Exploring a nanobody interface with glycine cleavage system H protein

The target is a bacterial glycine cleavage system H protein, a small carrier that shuttles intermediates between the enzymes that break down glycine. The site is a short helical stretch near its C-terminus, together with neighbouring strands and loops.

Target sequence: MSENQYYYTTSHECFSLEGQTATVSITEYAVDQLGEITFVQLPEVGRELSKGESFGEIESVKTVSELYAPVSGKVVAINSELDAQPELVNDDSLKLGWMLKIELSQPDEVSQCMDQAAYQEYLDGLS

Starting nanobody: QVQLQESGGGLVQPGGSLRLSCAASGRISSNDAMSWFRQAPGKEREFVATAIWRFGLLFYADSVQGRFTVSRDNAKNTVYLQMNSLKPEDTAVYYCAIREKTEAGKFETYWGQGTQVTVSS

Predicted complex (target, then binder):
Amino acid sequence: MSENQYYYTTSHECFSLEGQTATVSITEYAVDQLGEITFVQLPEVGRELSKGESFGEIESVKTVSELYAPVSGKVVAINSELDAQPELVNDDSLKLGWMLKIELSQPDEVSQCMDQAAYQEYLDGLS
Amino acid sequence: QVQLQESGGGLVQPGGSLRLSCAASGRISSNDAMSWFRQAPGKEREFVATAIWRFGLLFYADSVQGRFTVSRDNAKNTVYLQMNSLKPEDTAVYYCAIREKTEAGKFETYWGQGTQVTVSS
Repeated sequence: MSENQYYYTTSHECFSLEGQTATVSITEYAVDQLGEITFVQLPEVGRELSKGESFGEIESVKTVSELYAPVSGKVVAINSELDAQPELVNDDSLKLGWMLKIELSQPDEVSQCMDQAAYQEYLDGLS
Repeated sequence: QVQLQESGGGLVQPGGSLRLSCAASGRISSNDAMSWFRQAPGKEREFVATAIWRFGLLFYADSVQGRFTVSRDNAKNTVYLQMNSLKPEDTAVYYCAIREKTEAGKFETYWGQGTQVTVSS
């Protein structure tokens, strides 16, 4: 069984696709930069997001950062377990720590995202 | 800057087929997203289909899924929209669009002039 392809933004959100539905997380790099996660604020299901729009906030022991939509679309699901267990993001940011699902309204926006190799190059350039 | 010109539109009966072409004046990169949009009179421009060749991704609007197919011919610098089983509600001006990364690292969308498709008995 092949692994899902992930797509990445420069603000360190990422997603995998099933059809036209994106499951959004933050990257392991972002988690490493944030440290211990204490709070995640997610939008309500049904909210319409534009690419680059803040959809919520994530708080760690170090800082508070905004979470940005990697693609435009409608929120069709959220991970409500993060309310009581924000540390799931530390445990497994891509799977257990998934944040929301977006039904894409502008699929061409995926072309603006990086694949894993491009994202690694981007991270290498941050030093 | 790429310039796009659509062609292949026309009048067709319900159930018929048309193939739209989008000729580019510049190179169409594998990194580009190529999309078809359409706009009926009095309505907003809506997504029809998108191809992102470097990722192997193809997306179609629910209303055209299974009836329309996107393809390209790199040698001719041309992309196509094959439209089958056409319905009156497919009547619109169809636009080809390419989204590409600029030198500044931002993405810009370039639109064609549009080609009219009319599905009527």

Every structure and binding outcome here comes from prediction, and none has been measured. Numbering runs sequentially along each chain and follows no antibody scheme. In each round, a script mutates the best nanobody so far, called the parent, within its binding loops CDR1, CDR2 and CDR3.

Round 1 puts isoleucine in place of Ala33 in CDR1 and asparagine in place of Phe107 in CDR3. The alanine grazes target Asp108 and Ser111, while the phenylalanine rests against target Gln112. The variant is predicted to bind far more weakly and has no reliable pose. Crowding at 33 or losing the ring at 107 could be responsible.

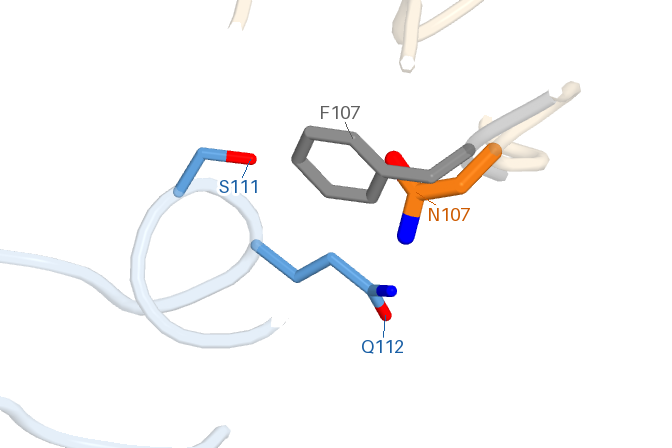
Asparagine (new side chain, orange) in place of Phe107 (old, gray), laid onto the parent's pose beside target Ser111 and Gln112 (blue). In every panel, a dashed line is a polar contact in that particular model; the text goes by what most predictions agree on, which may be fewer bonds.

Round 2 tries lysine in place of CDR1's Ser35, which just reaches target Asp108, and tyrosine in place of Phe107, against target Gln112. The pair is predicted to diminish binding sharply. No convincing complex emerges. Lysine could complement the aspartate's charge, but may be too long to fit here.

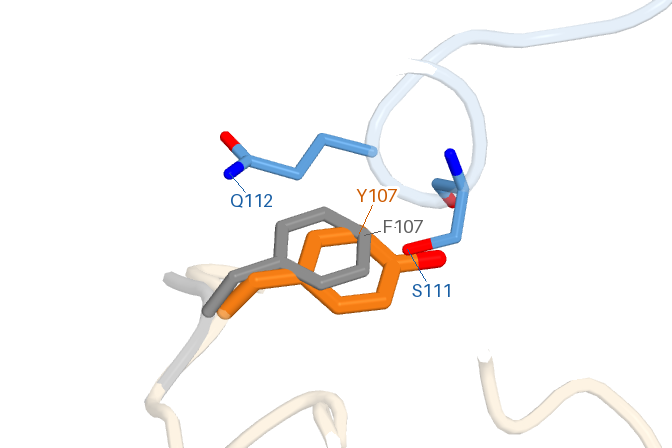
Tyrosine in place of Phe107, overlaid on the parent's pose near target Ser111 and Gln112.

Round 3 moves to CDR2, with proline in place of Thr50 and methionine in place of Phe55. The threonine lies against target Asp108, and the phenylalanine against target Tyr7, Val110 and Asp115. This is expected to be a much weaker binder, with its placement uncertain. Proline may distort the backbone, and flexible methionine may substitute poorly for a flat ring.

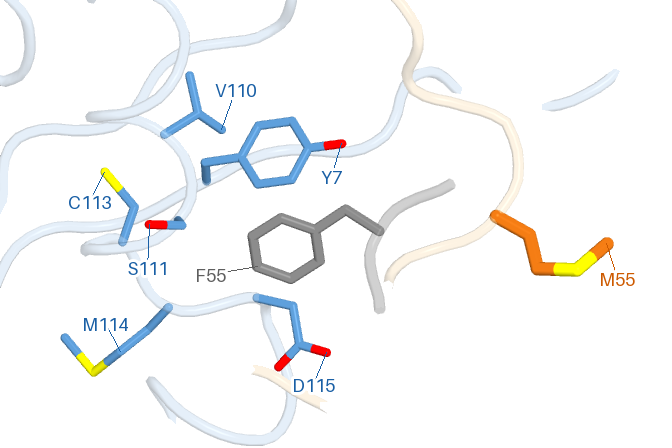
Methionine in place of Phe55, on the parent's pose among target Tyr7, Val110 and Asp115.

Round 4 has serine in place of CDR1's Asn31, which makes no lasting contact, and glutamine in place of Thr50, next to target Asp108. Predicted binding is far weaker, and the model settles on no clear arrangement. Glutamine may need more room than position 50 offers.

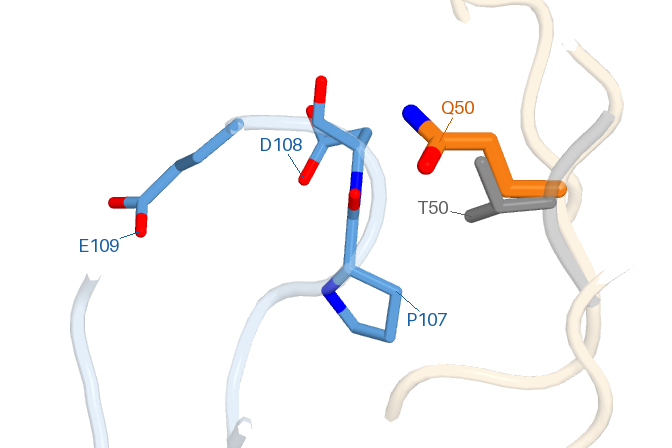
Glutamine in place of Thr50, on the parent's pose beside target Pro107 and Asp108.

Round 5 puts histidine in place of Ala33 and asparagine in place of Ser35. Both original residues brush target Asp108, and the alanine also brushes Ser111. The mutations are predicted to diminish binding greatly. No dependable pose results, perhaps because larger side chains crowd the target's helix.

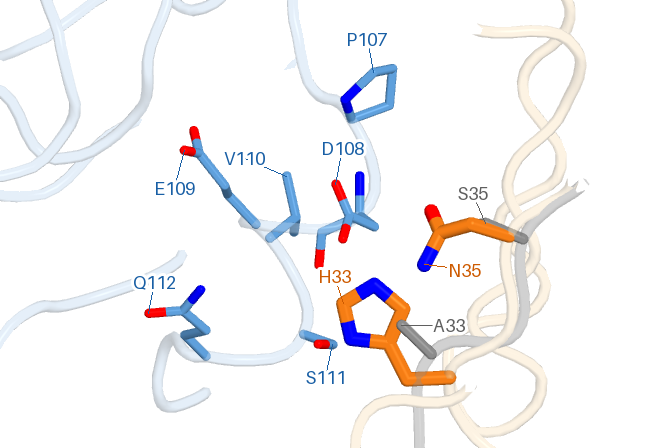
Histidine in place of Ala33 and asparagine in place of Ser35, on the parent's pose near target Asp108 and Ser111.

Round 6 combines histidine in place of Ala33, near target Asp108 and Ser111, with methionine in place of Phe55, which meets target Tyr7, Val110 and Asp115. A much weaker binder is expected, again without a trustworthy pose. Each mutation has now fared badly with different partners, though neither has been tested alone.

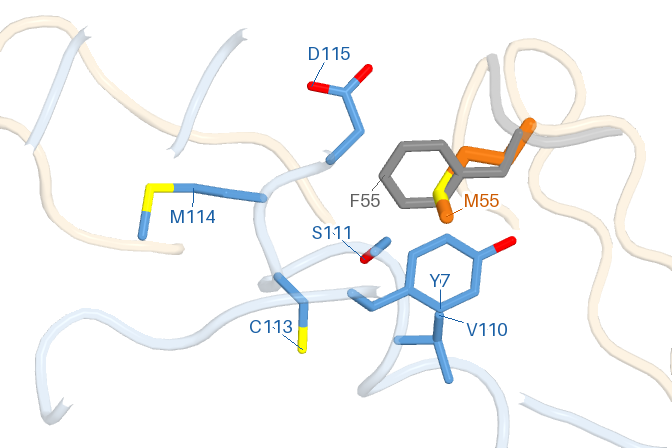
Methionine in place of Phe55, overlaid on the parent's pose near target Tyr7, Val110 and Asp115.

Round 7 introduces aspartate in place of Thr50, beside target Asp108, and leucine in place of CDR2's Arg54, which hydrogen-bonds to the backbone of target Ser111 and Cys113. The design is predicted to bind much more weakly and cannot be placed reliably. The aspartates may repel each other, and leucine's side chain cannot donate hydrogen bonds.

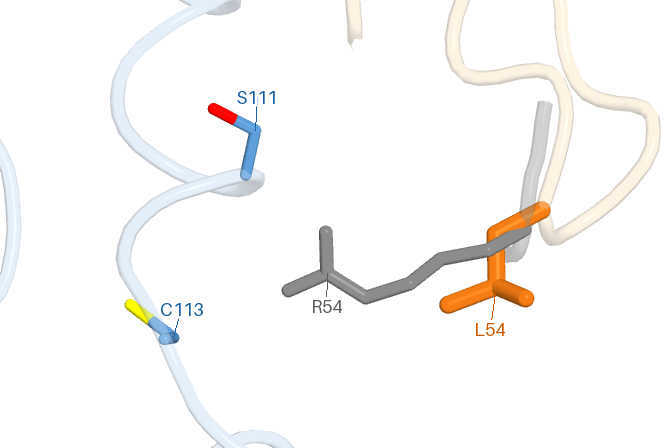
Leucine in place of Arg54, on the parent's pose beside target Ser111 and Cys113.

Round 8 tests tyrosine in place of Ser35, which skims target Asp108, and tryptophan in place of Phe107, against target Gln112. This is expected to be a weaker binder. The tyrosine now presses on Asp108, and the tryptophan covers target Ser111 as well as Gln112. The added contact doesn't explain the decline, though bulk at 35 may be unwelcome.

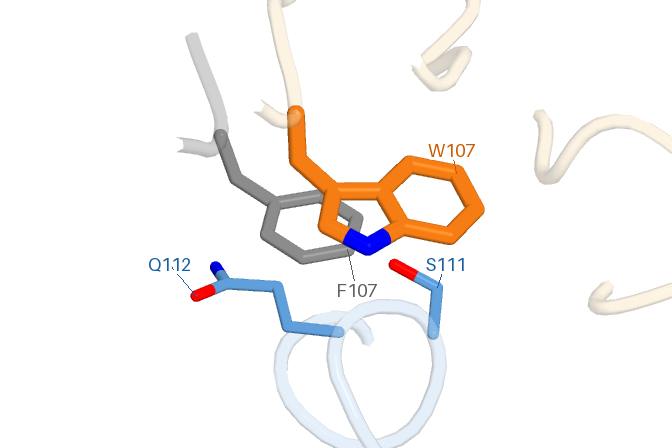
Tryptophan in place of Phe107, with target Ser111 and Gln112.

Round 9 puts tryptophan in place of CDR2's Phe59, which contacts target Gln20, Leu104 and Pro107, and proline in place of the binder's Phe107, against target Gln112. Together they are predicted to diminish binding. The new proline still touches Gln112, and the tryptophan keeps Gln20 and Pro107 but loses Leu104. The binder's framework residue Phe47 also leaves target Pro107, and its Arg54 loses the bond to target Ser111, suggesting a shifted fit.

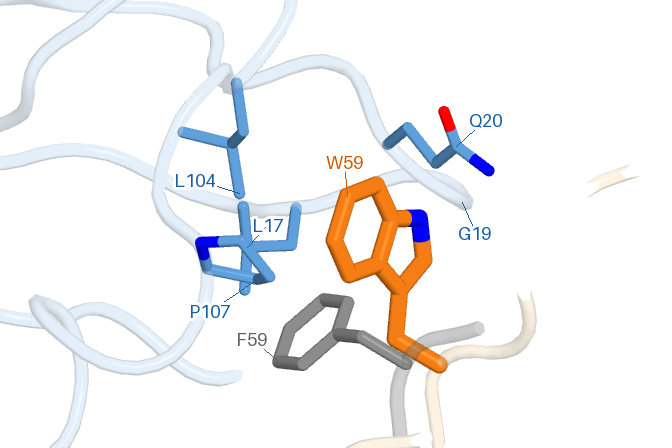
Tryptophan in place of Phe59, with target Gln20, Leu104 and Pro107.

Round 10 brings threonine in place of Asn31, which lacks a stable target partner, and methionine in place of CDR2's Leu57, which sits on target Tyr7 and Leu17. The variant is predicted to bind more weakly. The threonine stays unengaged, while methionine keeps leucine's partners and adds target Val110. However, binder Phe59 loses target Leu104, so the longer side chain may disturb neighbouring packing.

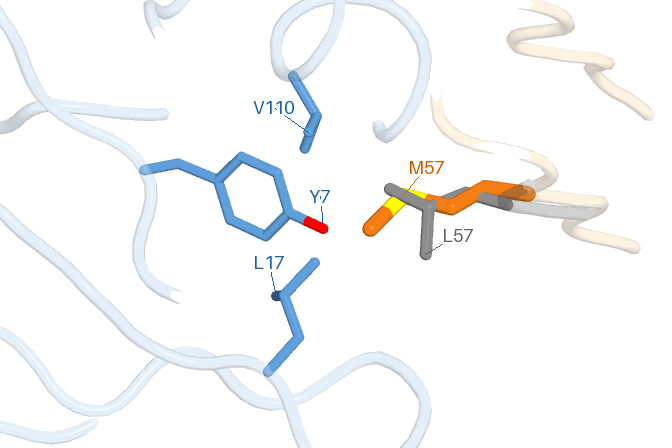
Methionine in place of Leu57, with target Tyr7, Leu17 and Val110.

Round 11 pairs tyrosine in place of Ser35, at the edge of target Asp108, with isoleucine in place of Phe55, against target Tyr7, Val110 and Asp115. Predicted binding drops steeply, leaving no credible pose. Branched isoleucine may fail to cover the ring's footprint, compounding any crowding at 35.

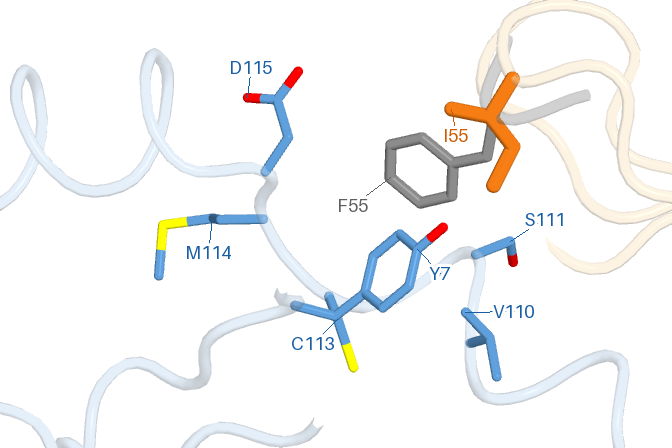
Isoleucine in place of Phe55, on the parent's pose among target Tyr7, Val110 and Asp115.

Round 12 uses asparagine in place of Phe55 and tyrosine in place of Phe107, whose rings meet the target's Tyr7 patch and Gln112 respectively. The result is expected to be a far weaker binder, with its position unresolved. A small polar amide probably suits target Tyr7 and Val110 poorly, although the tyrosine mutation may contribute.

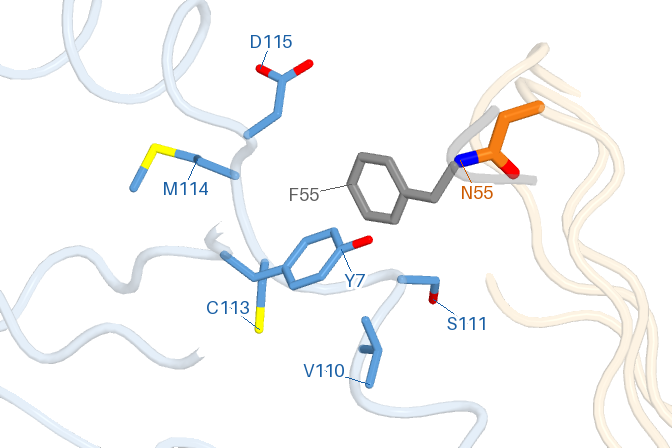
Asparagine in place of Phe55, on the parent's pose near target Tyr7, Val110 and Asp115.

Round 13 puts tyrosine in place of Phe55, on that same patch, and serine in place of Phe59, against target Gln20, Leu104 and Pro107. These are predicted to diminish binding severely, and no well-defined complex forms in the model. Serine gives up much nonpolar surface, so the added hydroxyl at 55 need not be the cause.

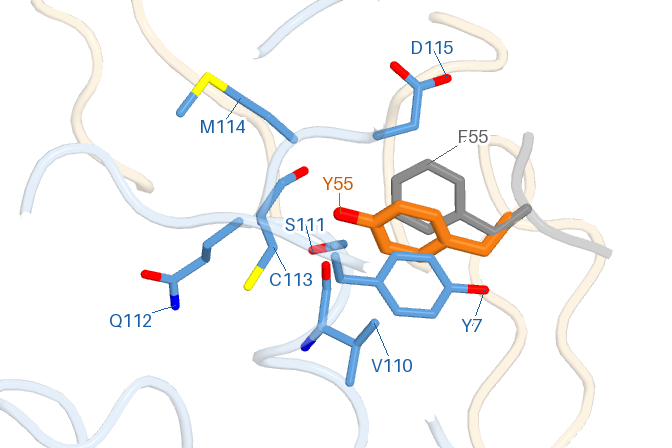
Tyrosine in place of Phe55, on the parent's pose beside target Tyr7, Val110 and Asp115.

Round 14 tries tyrosine in place of the unengaged Asn31 and serine in place of Thr50, against target Asp108. Predicted binding is essentially unchanged, so the starting design remains the parent. The tyrosine grazes target Ser111, and the serine only brushes Asp108, which binder Ile52 now contacts. A small hydroxyl-bearing residue seems tolerable at 50, perhaps because Ile52 compensates.

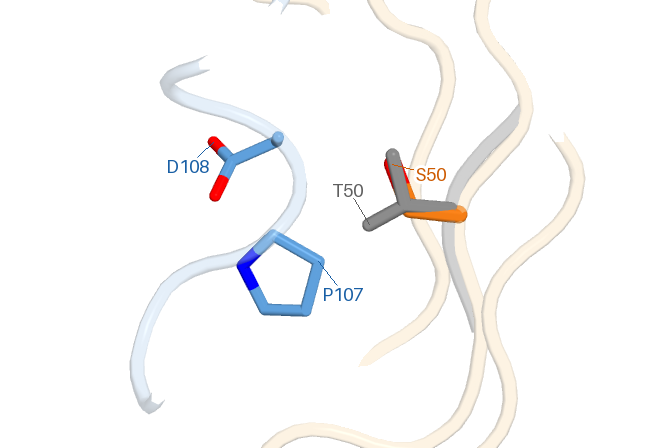
Serine in place of Thr50, with target Pro107 and Asp108.

Round 15 has alanine in place of CDR1's Asp32, which holds no regular contact, and tryptophan in place of Phe107, against target Gln112. The pair is predicted to boost binding, and this design becomes the parent. The tryptophan spans target Ser111 and Gln112, while binder Arg99 shifts its packing from Gln112 to target Asp108. The alanine remains unengaged. The broader ring may cover the helix better, but it also appeared in round 8's setback, and removing a negative charge near this acidic target could matter too.

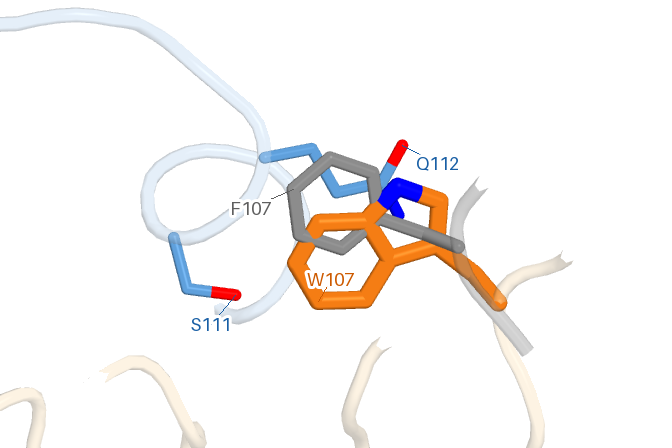
Tryptophan in place of Phe107, beside target Ser111 and Gln112.

Round 16 puts lysine in place of Arg99 and glutamine in place of Glu100, both in CDR3. The arginine lies against target Asp108 and forms a salt bridge with it, while the glutamate has no consistent contact. The variant is predicted to bind more tightly, and both mutations carry forward. Lysine keeps the packing and salt bridge, and glutamine stays unengaged, so contacts don't explain the gain. Shedding another negative charge might ease repulsion.

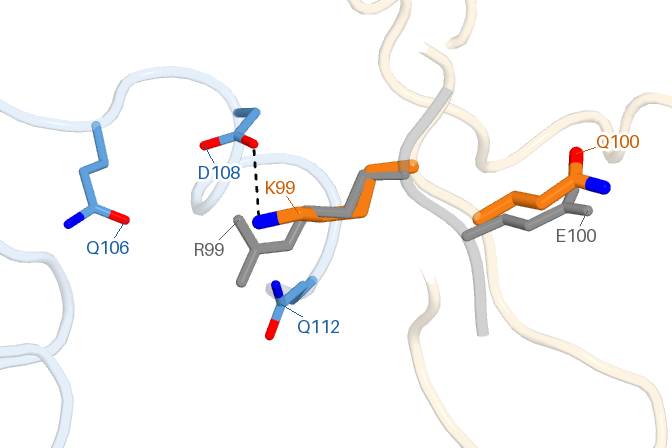
Lysine in place of Arg99 and glutamine in place of Glu100, with target Gln106, Asp108 and Gln112.

Round 17 tests threonine in place of CDR2's Leu58 and serine in place of CDR3's Ala104, neither of which steadily touches the target. Binding is expected to stay about the same, and the parent is kept. The replacements don't engage either, which probably explains the indifference.

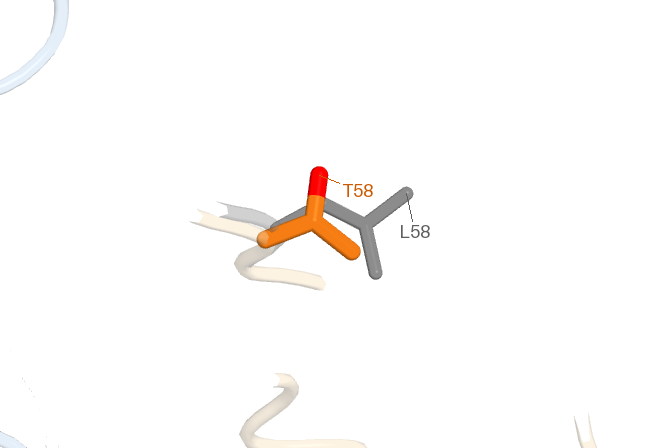
Threonine in place of Leu58, with no target residue close enough to draw.

The best design comes from round 16, carrying alanine in place of Asp32, lysine in place of Arg99, glutamine in place of Glu100 and tryptophan in place of Phe107. It is expected to be a much stronger binder than the start, with moderate confidence in its modelled interface.

Final nanobody: QVQLQESGGGLVQPGGSLRLSCAASGRISSNAAMSWFRQAPGKEREFVATAIWRFGLLFYADSVQGRFTVSRDNAKNTVYLQMNSLKPEDTAVYYCAIKQKTEAGKWETYWGQGTQVTVSS

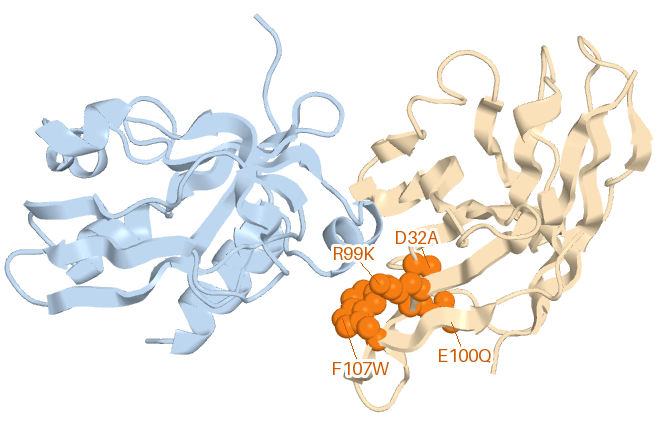
The final complex, with the target pale blue, the binder pale orange and the mutated side chains as orange spheres.

The predictions favor keeping CDR2's nonpolar face: Phe55 on target Tyr7, Val110 and Asp115, Leu57 on target Tyr7 and Leu17, Ile52 on target Val110 and Ser111, and Phe59 on target Leu17, Gln20, Leu104 and Pro107. Binder Arg54 supplies hydrogen bonds to the target backbone. From the framework, Phe47 meets target Pro107, and the backbone of Tyr60 hydrogen-bonds to target Gln20.

Along the helix, they favor a positive residue at binder position 99 for target Asp108 and a broad ring at binder position 107 for target Ser111 and Gln112, with neutral residues at binder positions 32 and 100. They argue against enlarging the binder's residues at 33, 35 or 50, putting proline or an acid at 50, and replacing Arg54, Phe55, Leu57 or Phe59. Because every mutation came with a partner, each of these single-position preferences remains an inference.